# Designing a minibinder against nicotinamide-nucleotide amidase

The target is nicotinamide-nucleotide amidase from Pseudomonadota.

Target sequence: MADDALIALAAEVGASLKQRGWMLALAESCTGGGIAEAITAVPGSSAWFDRGFVTYSNASKIDMLGVQSETLDAHGAVSREVVLQMAQGALRNSQAQVSIAVSGIAGPDGGTPEKPVGTVWLAWAVEDGEMLSECHRFDGSRREVRYQSALVALERLLAVLR

Starting binder: RRTFKINLDDLSPSERIAFLLLIRRAADYGSGDNVDVTVEVSDDGDGDENITIVIDFNDGDDDARDFIEAFIRYLDFLERRAKARQ

Backbone model:
């Protein structure tokens, strides 16, 4: 069940997108569909939510979103370069005017000294517009890292849409 | 009209982030729509900070309804959980 804080943010995202007549697409990796769950818990979200891609493997990032294998080889899945390609891929493969992409290391394993557990890259892309990306190091358990990623993804989208 | 009293010390770090983000968003609605949200910070004299949230929502504003209803459920959950721990 989606958390009510996430649902509240998703509802505000929906109101903003409806005002623009825009649709949203998602590219989720470490969040595993948690952002889509929050969005679809808002009644009437089909008016502003187009689709979500859960691209948990590197192969799915390539196959579904067109992430380049060379980029994955050079930078890893949890990187600015990959998450920007994920956001662009979500736009190209949808009817959306804006996208969110999330790729990170929720833990408890999988971190490195350069990318410790809790490292999450996020991207926001607007059709024919700017792309933004942020890197966060979230504290807490796997569940808390995923939760904080979803909160930031939705909240920062509101800033992009303002 | 709904009133909630939330002690930040009862919240985990991720819950504090969510709570403060929602408070900021709720404050935007208090600027003239059919929704008034008042947030007060109080100190009960021993260093415990409490945040009182008063929400006055006119059910005729469809644009705000989904957000406010989810926000109320969230605050209600936090308040009930805090009372259960006492």
């Amino acid at each position: 069940m989606a958390d009510d804080a996430l649902i509240a943010l998703a509802a505000e995202v929906g109101a903003s997108l409806k005002q623009r007549g825009w649709m949203l697409a998602l590219a989720e990796s470490c969040t595993g569909g948690g952002i889509a769950e929050a969005i679809t818990a808002v009644p009437g979200s089909s008016a502003w939510f187009d689709r979500g891609f859960v691209t948990y493997s590197n192969a799915s990032k390539i196959d579904m979103l067109g992430v380049q294998s060379e980029t994955l080889d050079a930078h890893g899945a949890v990187s600015r370069e990959v998450v920007l390609q994920m956001a662009q891929g979500a736009l190209r493969n949808s009817q959306a005017q804006v996208s969110i992409a999330v790729s990170g290391i929720a833990g408890p394993d999988g971190g490195t000294p350069e990318k410790p557990v809790g490292t999450v890259w996020l991207a926001w892309a607007v059709e024919d517009g700017e792309m933004l990306s942020e890197c966060h190091r979230f504290d807490g358990s796997r569940r808390e890292v995923r939760y904080q990623s979803a909160l930031v993804a939705l909240e920062r989208l509101l800033a992009v849409l303002r | 009209r709904r009133t909630f009293k939330i002690n930040l010390d009862d919240l985990s770090p991720s819950e504090r982030i969510a709570f403060l983000l929602l408070i900021r968003r709720a404050a935007d609605y208090g600027s003239g729509d059919n929704v008034d949200v008042t947030v007060e910070v109080s100190d009960d004299g021993d260093g415990d900070e409490n945040i009182t949230i008063v929400i006055d929502f006119n059910d005729g504003d469809d644009d705000a309804r989904d957000f406010i209803e989810a926000f109320i459920r969230y605050l209600d959950f936090l308040e009930r959980r805090a009372k259960a721990r006492q």

Every structure and every effect on binding described here is computed, not measured.

## The binder's two helices

Problem: Should the binder edits R73I/Y74E be avoided?

Solution: Yes, predicted binding drops sharply. In the starting design, our reference, R73 on the second helix forms a salt bridge with target D4, and Y74 lies against target D4 and A5. The variant has no reliable placement. Removing a positive charge and adding a negative one beside an aspartate probably hurts.

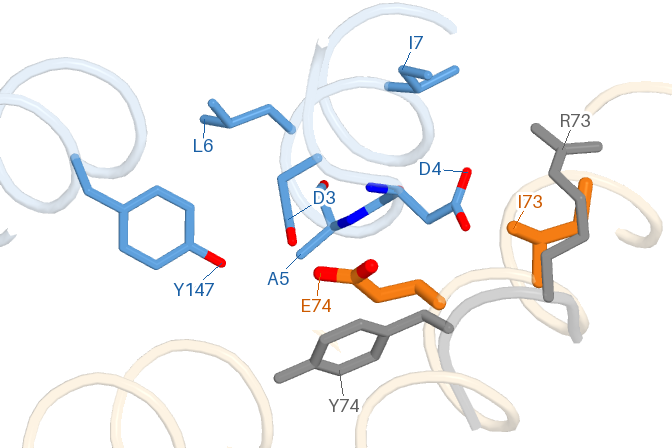
R73I/Y74E near target D4 and A5, overlaid on the earlier pose, with old side chains gray, new ones orange and target residues blue. Dashes in these pictures mark polar contacts in a single prediction; the discussion ignores those that don't recur across predictions.

Problem: Does S12N/R25W/D63N/A70P reduce the binder's affinity for the target?

Solution: Yes, predicted affinity falls steeply, and the pose becomes uncertain. Binder S12 and D63 only graze the target, but R25, on the first helix, pairs with target E12 and leans on L158, while binder A70 meets target I7 and A8. Tryptophan cannot keep the salt bridge, and proline may disrupt the second helix.

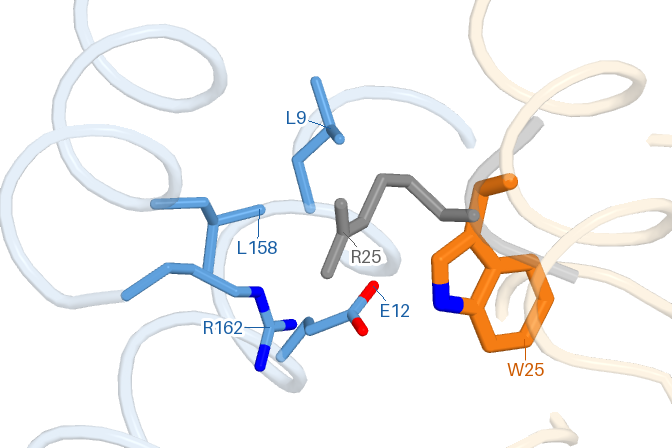
R25W near target E12, L158 and R162, overlaid on the earlier pose.

Problem: Would L22P/A70P be considered an affinity-maturing change?

Solution: No, it severely erodes computed affinity. Binder L22 covers target A5, A8 and L9, next to the patch under binder A70. No dependable complex emerges, plausibly because proline lacks the backbone hydrogen that a helix needs, and each helix now contains a new one.

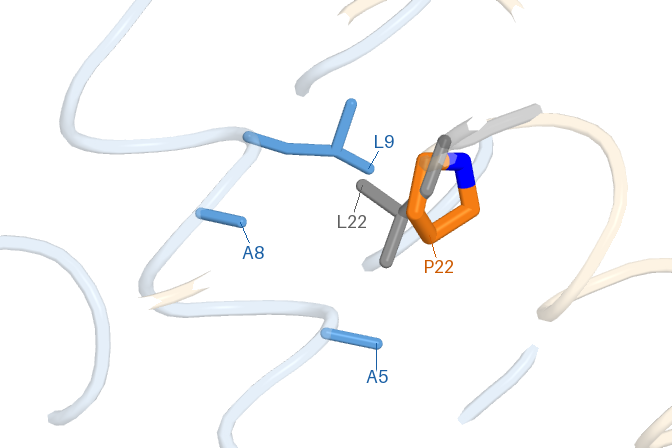
L22P near target A5, A8 and L9, overlaid on the earlier pose.

## The first helix and its surroundings

Problem: Should I17L be avoided?

Solution: No, it boosts predicted binding and becomes the reference. Binder I17 only brushes target Q148 and L151, whereas leucine settles against both. Elsewhere, binder S14 gains contact with target E144, binder L21 with target L151, and binder D28 forms a salt bridge with target R162. Leucine branches farther from the backbone, which seems to suit this surface.

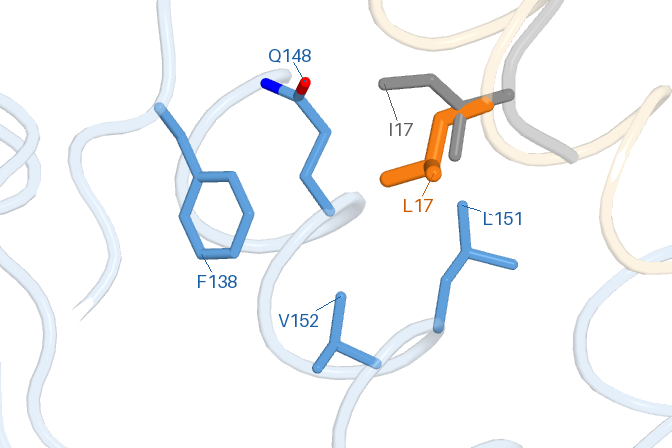
I17L beside target F138, Q148, L151 and V152.

Problem: Does D9G/L21I reduce affinity?

Solution: No, modelled affinity increases, and both edits enter the reference. Binder position 9, in a loop, has no lasting target contact either way. Binder I21 keeps target E155 but trades L151 for L9, and the bridge from binder D28 to target R162 disappears. Reaching this other hydrophobic side chain may help, though the loop edit could also contribute.

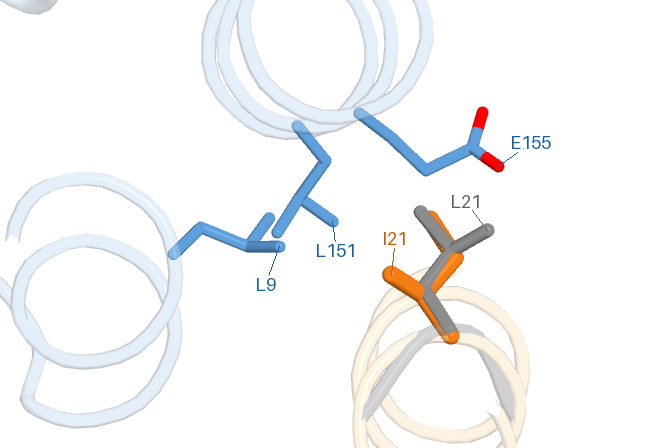
L21I beside target L9, L151 and E155.

Problem: Would L22Q/R25H/Y29A/Y74M count as affinity maturation?

Solution: No, predicted affinity collapses, leaving no trustworthy pose. A polar glutamine replaces binder L22 over target A5, A8 and L9, and histidine is shorter and usually less charged than the arginine paired with target E12. The binder also loses the rings of Y29, which skims target E12, and Y74, over target D4 and A5. Any of these could matter.

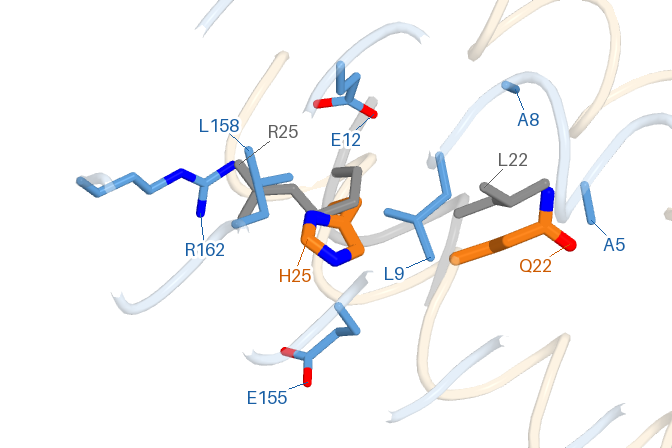
L22Q/R25H near target A5, A8, L9, E12 and L158.

## The second helix and its neighbors

Problem: Should E69K be avoided?

Solution: Yes, computed binding drops. Neither side chain at this second-helix position holds a target contact. Yet binder R25 loses its bridge to target E12, and binder D63 loses both target A15 and a bridge to target K18. The charge reversal appears to act indirectly, and the contacts do not show how.

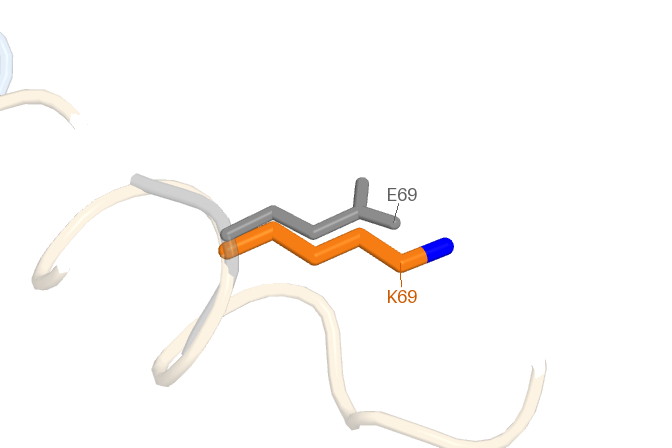
E69K, with no target residue close enough to be drawn.

Problem: Does D63S reduce affinity?

Solution: No, predicted affinity seems steady, and the reference keeps D63. Serine gives up the salt bridge with target K18 and only skims A15, which aspartate rests against. That bridge therefore looks dispensable, and its loss alone is unlikely to explain the previous step.

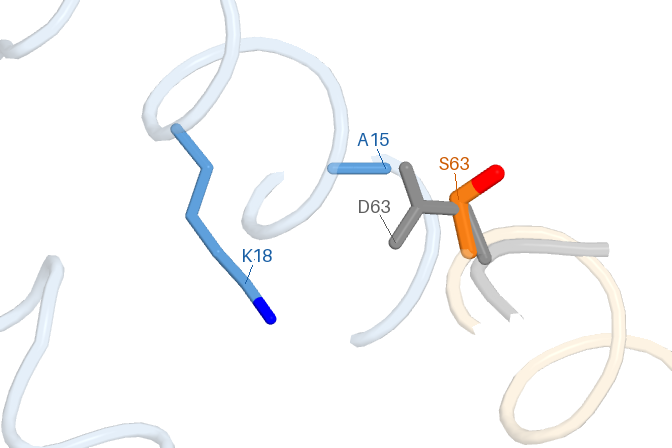
D63S beside target A15 and K18.

Problem: Would L22F/R24E/D63T/F67Y mature affinity?

Solution: No, modelled affinity erodes badly, with no credible docking. Binder R24 pairs with target E155, so glutamate could turn attraction into repulsion. Phenylalanine may crowd the space binder L22 fills over target A5, A8 and L9, while F67Y adds a hydroxyl near target A8 and E12. D63T removes a bridge we have just seen can be spared.

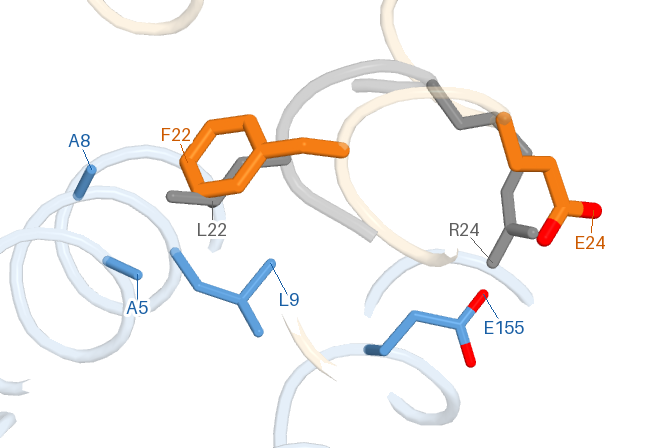
L22F/R24E near target A5, A8, L9 and E155.

Problem: Should P13S/D63H/A70Y/Y74W be avoided?

Solution: No, predicted binding rises, and all four edits join the reference. Binder Y70 keeps target I7 and A8 and extends to A11. Binder W74 keeps target D4 and A5 and adds a hydrogen bond to D3. Binder H63 retains target A15 without the K18 bridge, S13 lightly touches target Q148, and L22 loses target A8. Larger rings may cover this alanine-rich surface better, but no edit is tested alone.

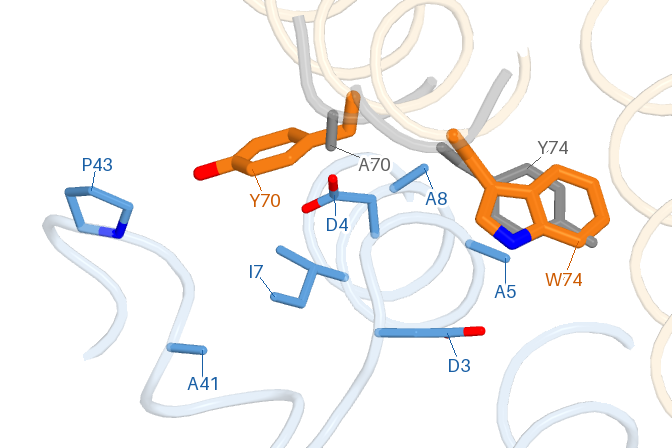
A70Y/Y74W beside target D3, D4, A5, I7 and A8.

## Around target E12 and E155

Problem: Does L22I/R24N/R25Y/H63V reduce affinity?

Solution: Yes, computed affinity decreases greatly, despite some new contacts. Binder I22 adds target L9 to A5, and binder F77 reaches target M1. Binder Y25 hydrogen-bonds to target E155 and lies against L158 and R162, but abandons E12, as does binder Y29. Binder N24 loses the bridge to target E155, and V63 leaves target A15. The gains apparently cannot repay the lost charge pairs and packing.

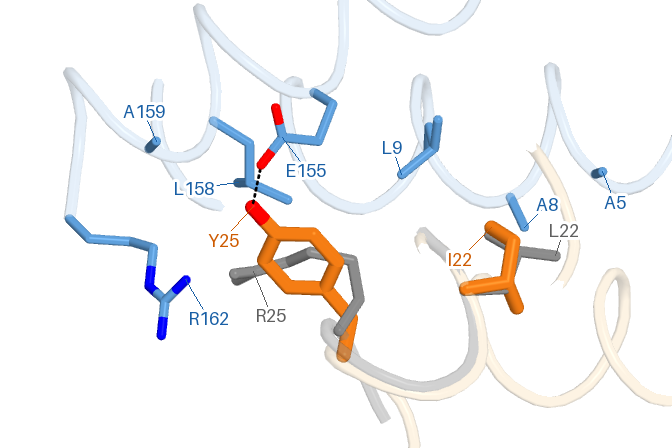
L22I/R25Y beside target A5, L9, E155, L158 and R162.

Problem: Would A18E/R25Q be an affinity-maturing change?

Solution: No, predicted affinity plunges, and the binder finds no convincing position. Binder A18 nestles against target Y147 and L151, where a larger, charged glutamate probably fits poorly. Glutamine at binder position 25 removes the like charge near target R162, but also the salt bridge to E12.

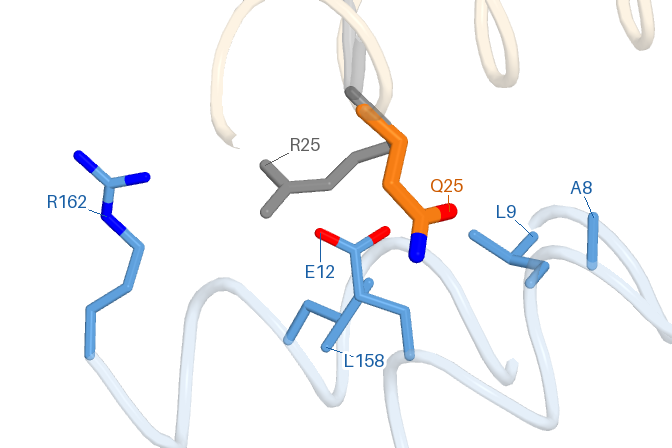
R25Q near target E12, L158 and R162, overlaid on the earlier pose.

## The ends of the contact surface

Problem: Should S14R/R25H/Y70I/F71L be avoided?

Solution: Yes, modelled binding drops heavily, and the pose is unresolved. Binder S14 hydrogen-bonds to target E144 and sits against Y147 and Q148, perhaps too snugly for arginine. R25H again removes the arginine paired with target E12. Y70I takes the ring off target I7, A8 and A11, while binder F71 has only a glancing contact with A8 to lose.

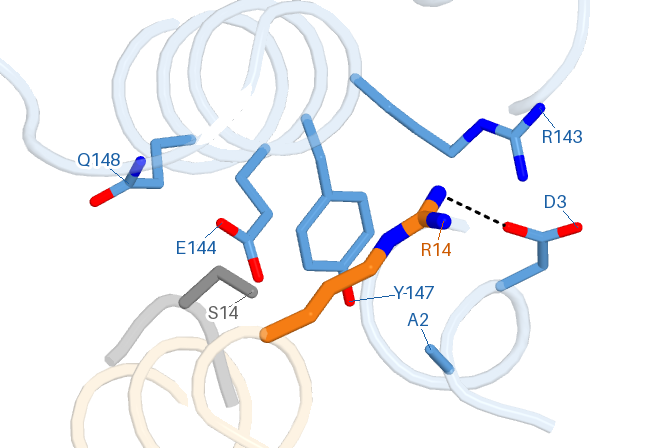
S14R near target E144, Y147 and Q148.

Problem: Does I21L/R25G/Y29F/R73E reduce affinity?

Solution: Yes, predicted affinity is far lower. Binder L21 exchanges target L9 for V152. Binder G25 hardly reaches target E12, and F29 still touches E12 but loses tyrosine's hydrogen bond. Binder E73 faces target D4 with a like charge instead of a salt bridge, and binder D28 now sits near target E12. Repulsion along this acidic face is a likely contributor.

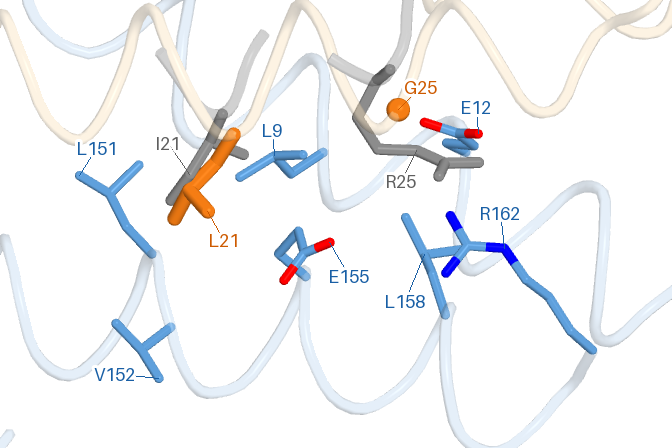
I21L/R25G beside target L9, E12, L151, V152 and E155.

Problem: Would S14A/G45E be considered affinity-maturing?

Solution: No, computed affinity stays flat, so the reference stands. Binder A14 still rests on target E144, Y147 and Q148, without serine's hydrogen bond to E144. Binder position 45, in a loop, stays clear of the target. A small side chain at position 14 seems to matter more than its hydroxyl.

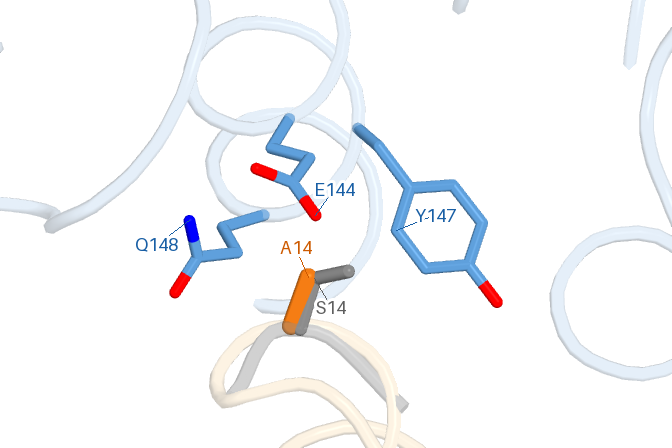
S14A beside target E144, Y147 and Q148.

## What this target wants

The best design combines D9G/P13S/I17L/L21I/D63H/A70Y/Y74W. It is predicted to bind far better than the start, with a confidently modelled interface.

Final binder: RRTFKINLGDLSSSERLAFLILIRRAADYGSGDNVDVTVEVSDDGDGDENITIVIDFNDGDDHARDFIEYFIRWLDFLERRAKARQ

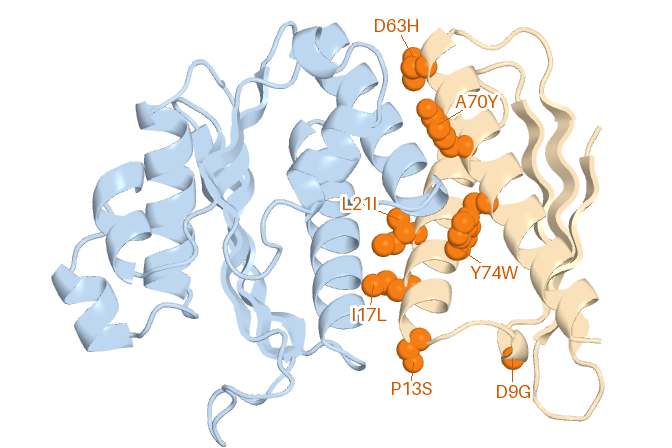
The final complex, with the target pale blue, the binder pale orange and side chains that differ from the start as orange spheres.

On the binder's first helix, the predictions favor small residues at 14 and 18 against target Y147, leucine at 17 against Q148 and L151, and aliphatic side chains at 21 and 22 over L9 and A5. On the second helix, they favor aromatic rings at 67, 70 and 74 along target D3 to A11. Binder position 63 tolerates losing its charge.

They also favor keeping binder R24, R25 and R73 opposite target E155, E12 and D4, with binder Y29 hydrogen-bonded to E12. Every variant replacing one of these arginines, or binder L22, fares much worse, although each carries other edits too, so individual blame remains uncertain.

The predictions disfavor prolines within the helices, bulky or charged residues at binder positions 14 and 18, and glutamates facing the target's acidic side chains. Even a charge reversal with no direct contact, such as binder E69K, can weaken predicted binding.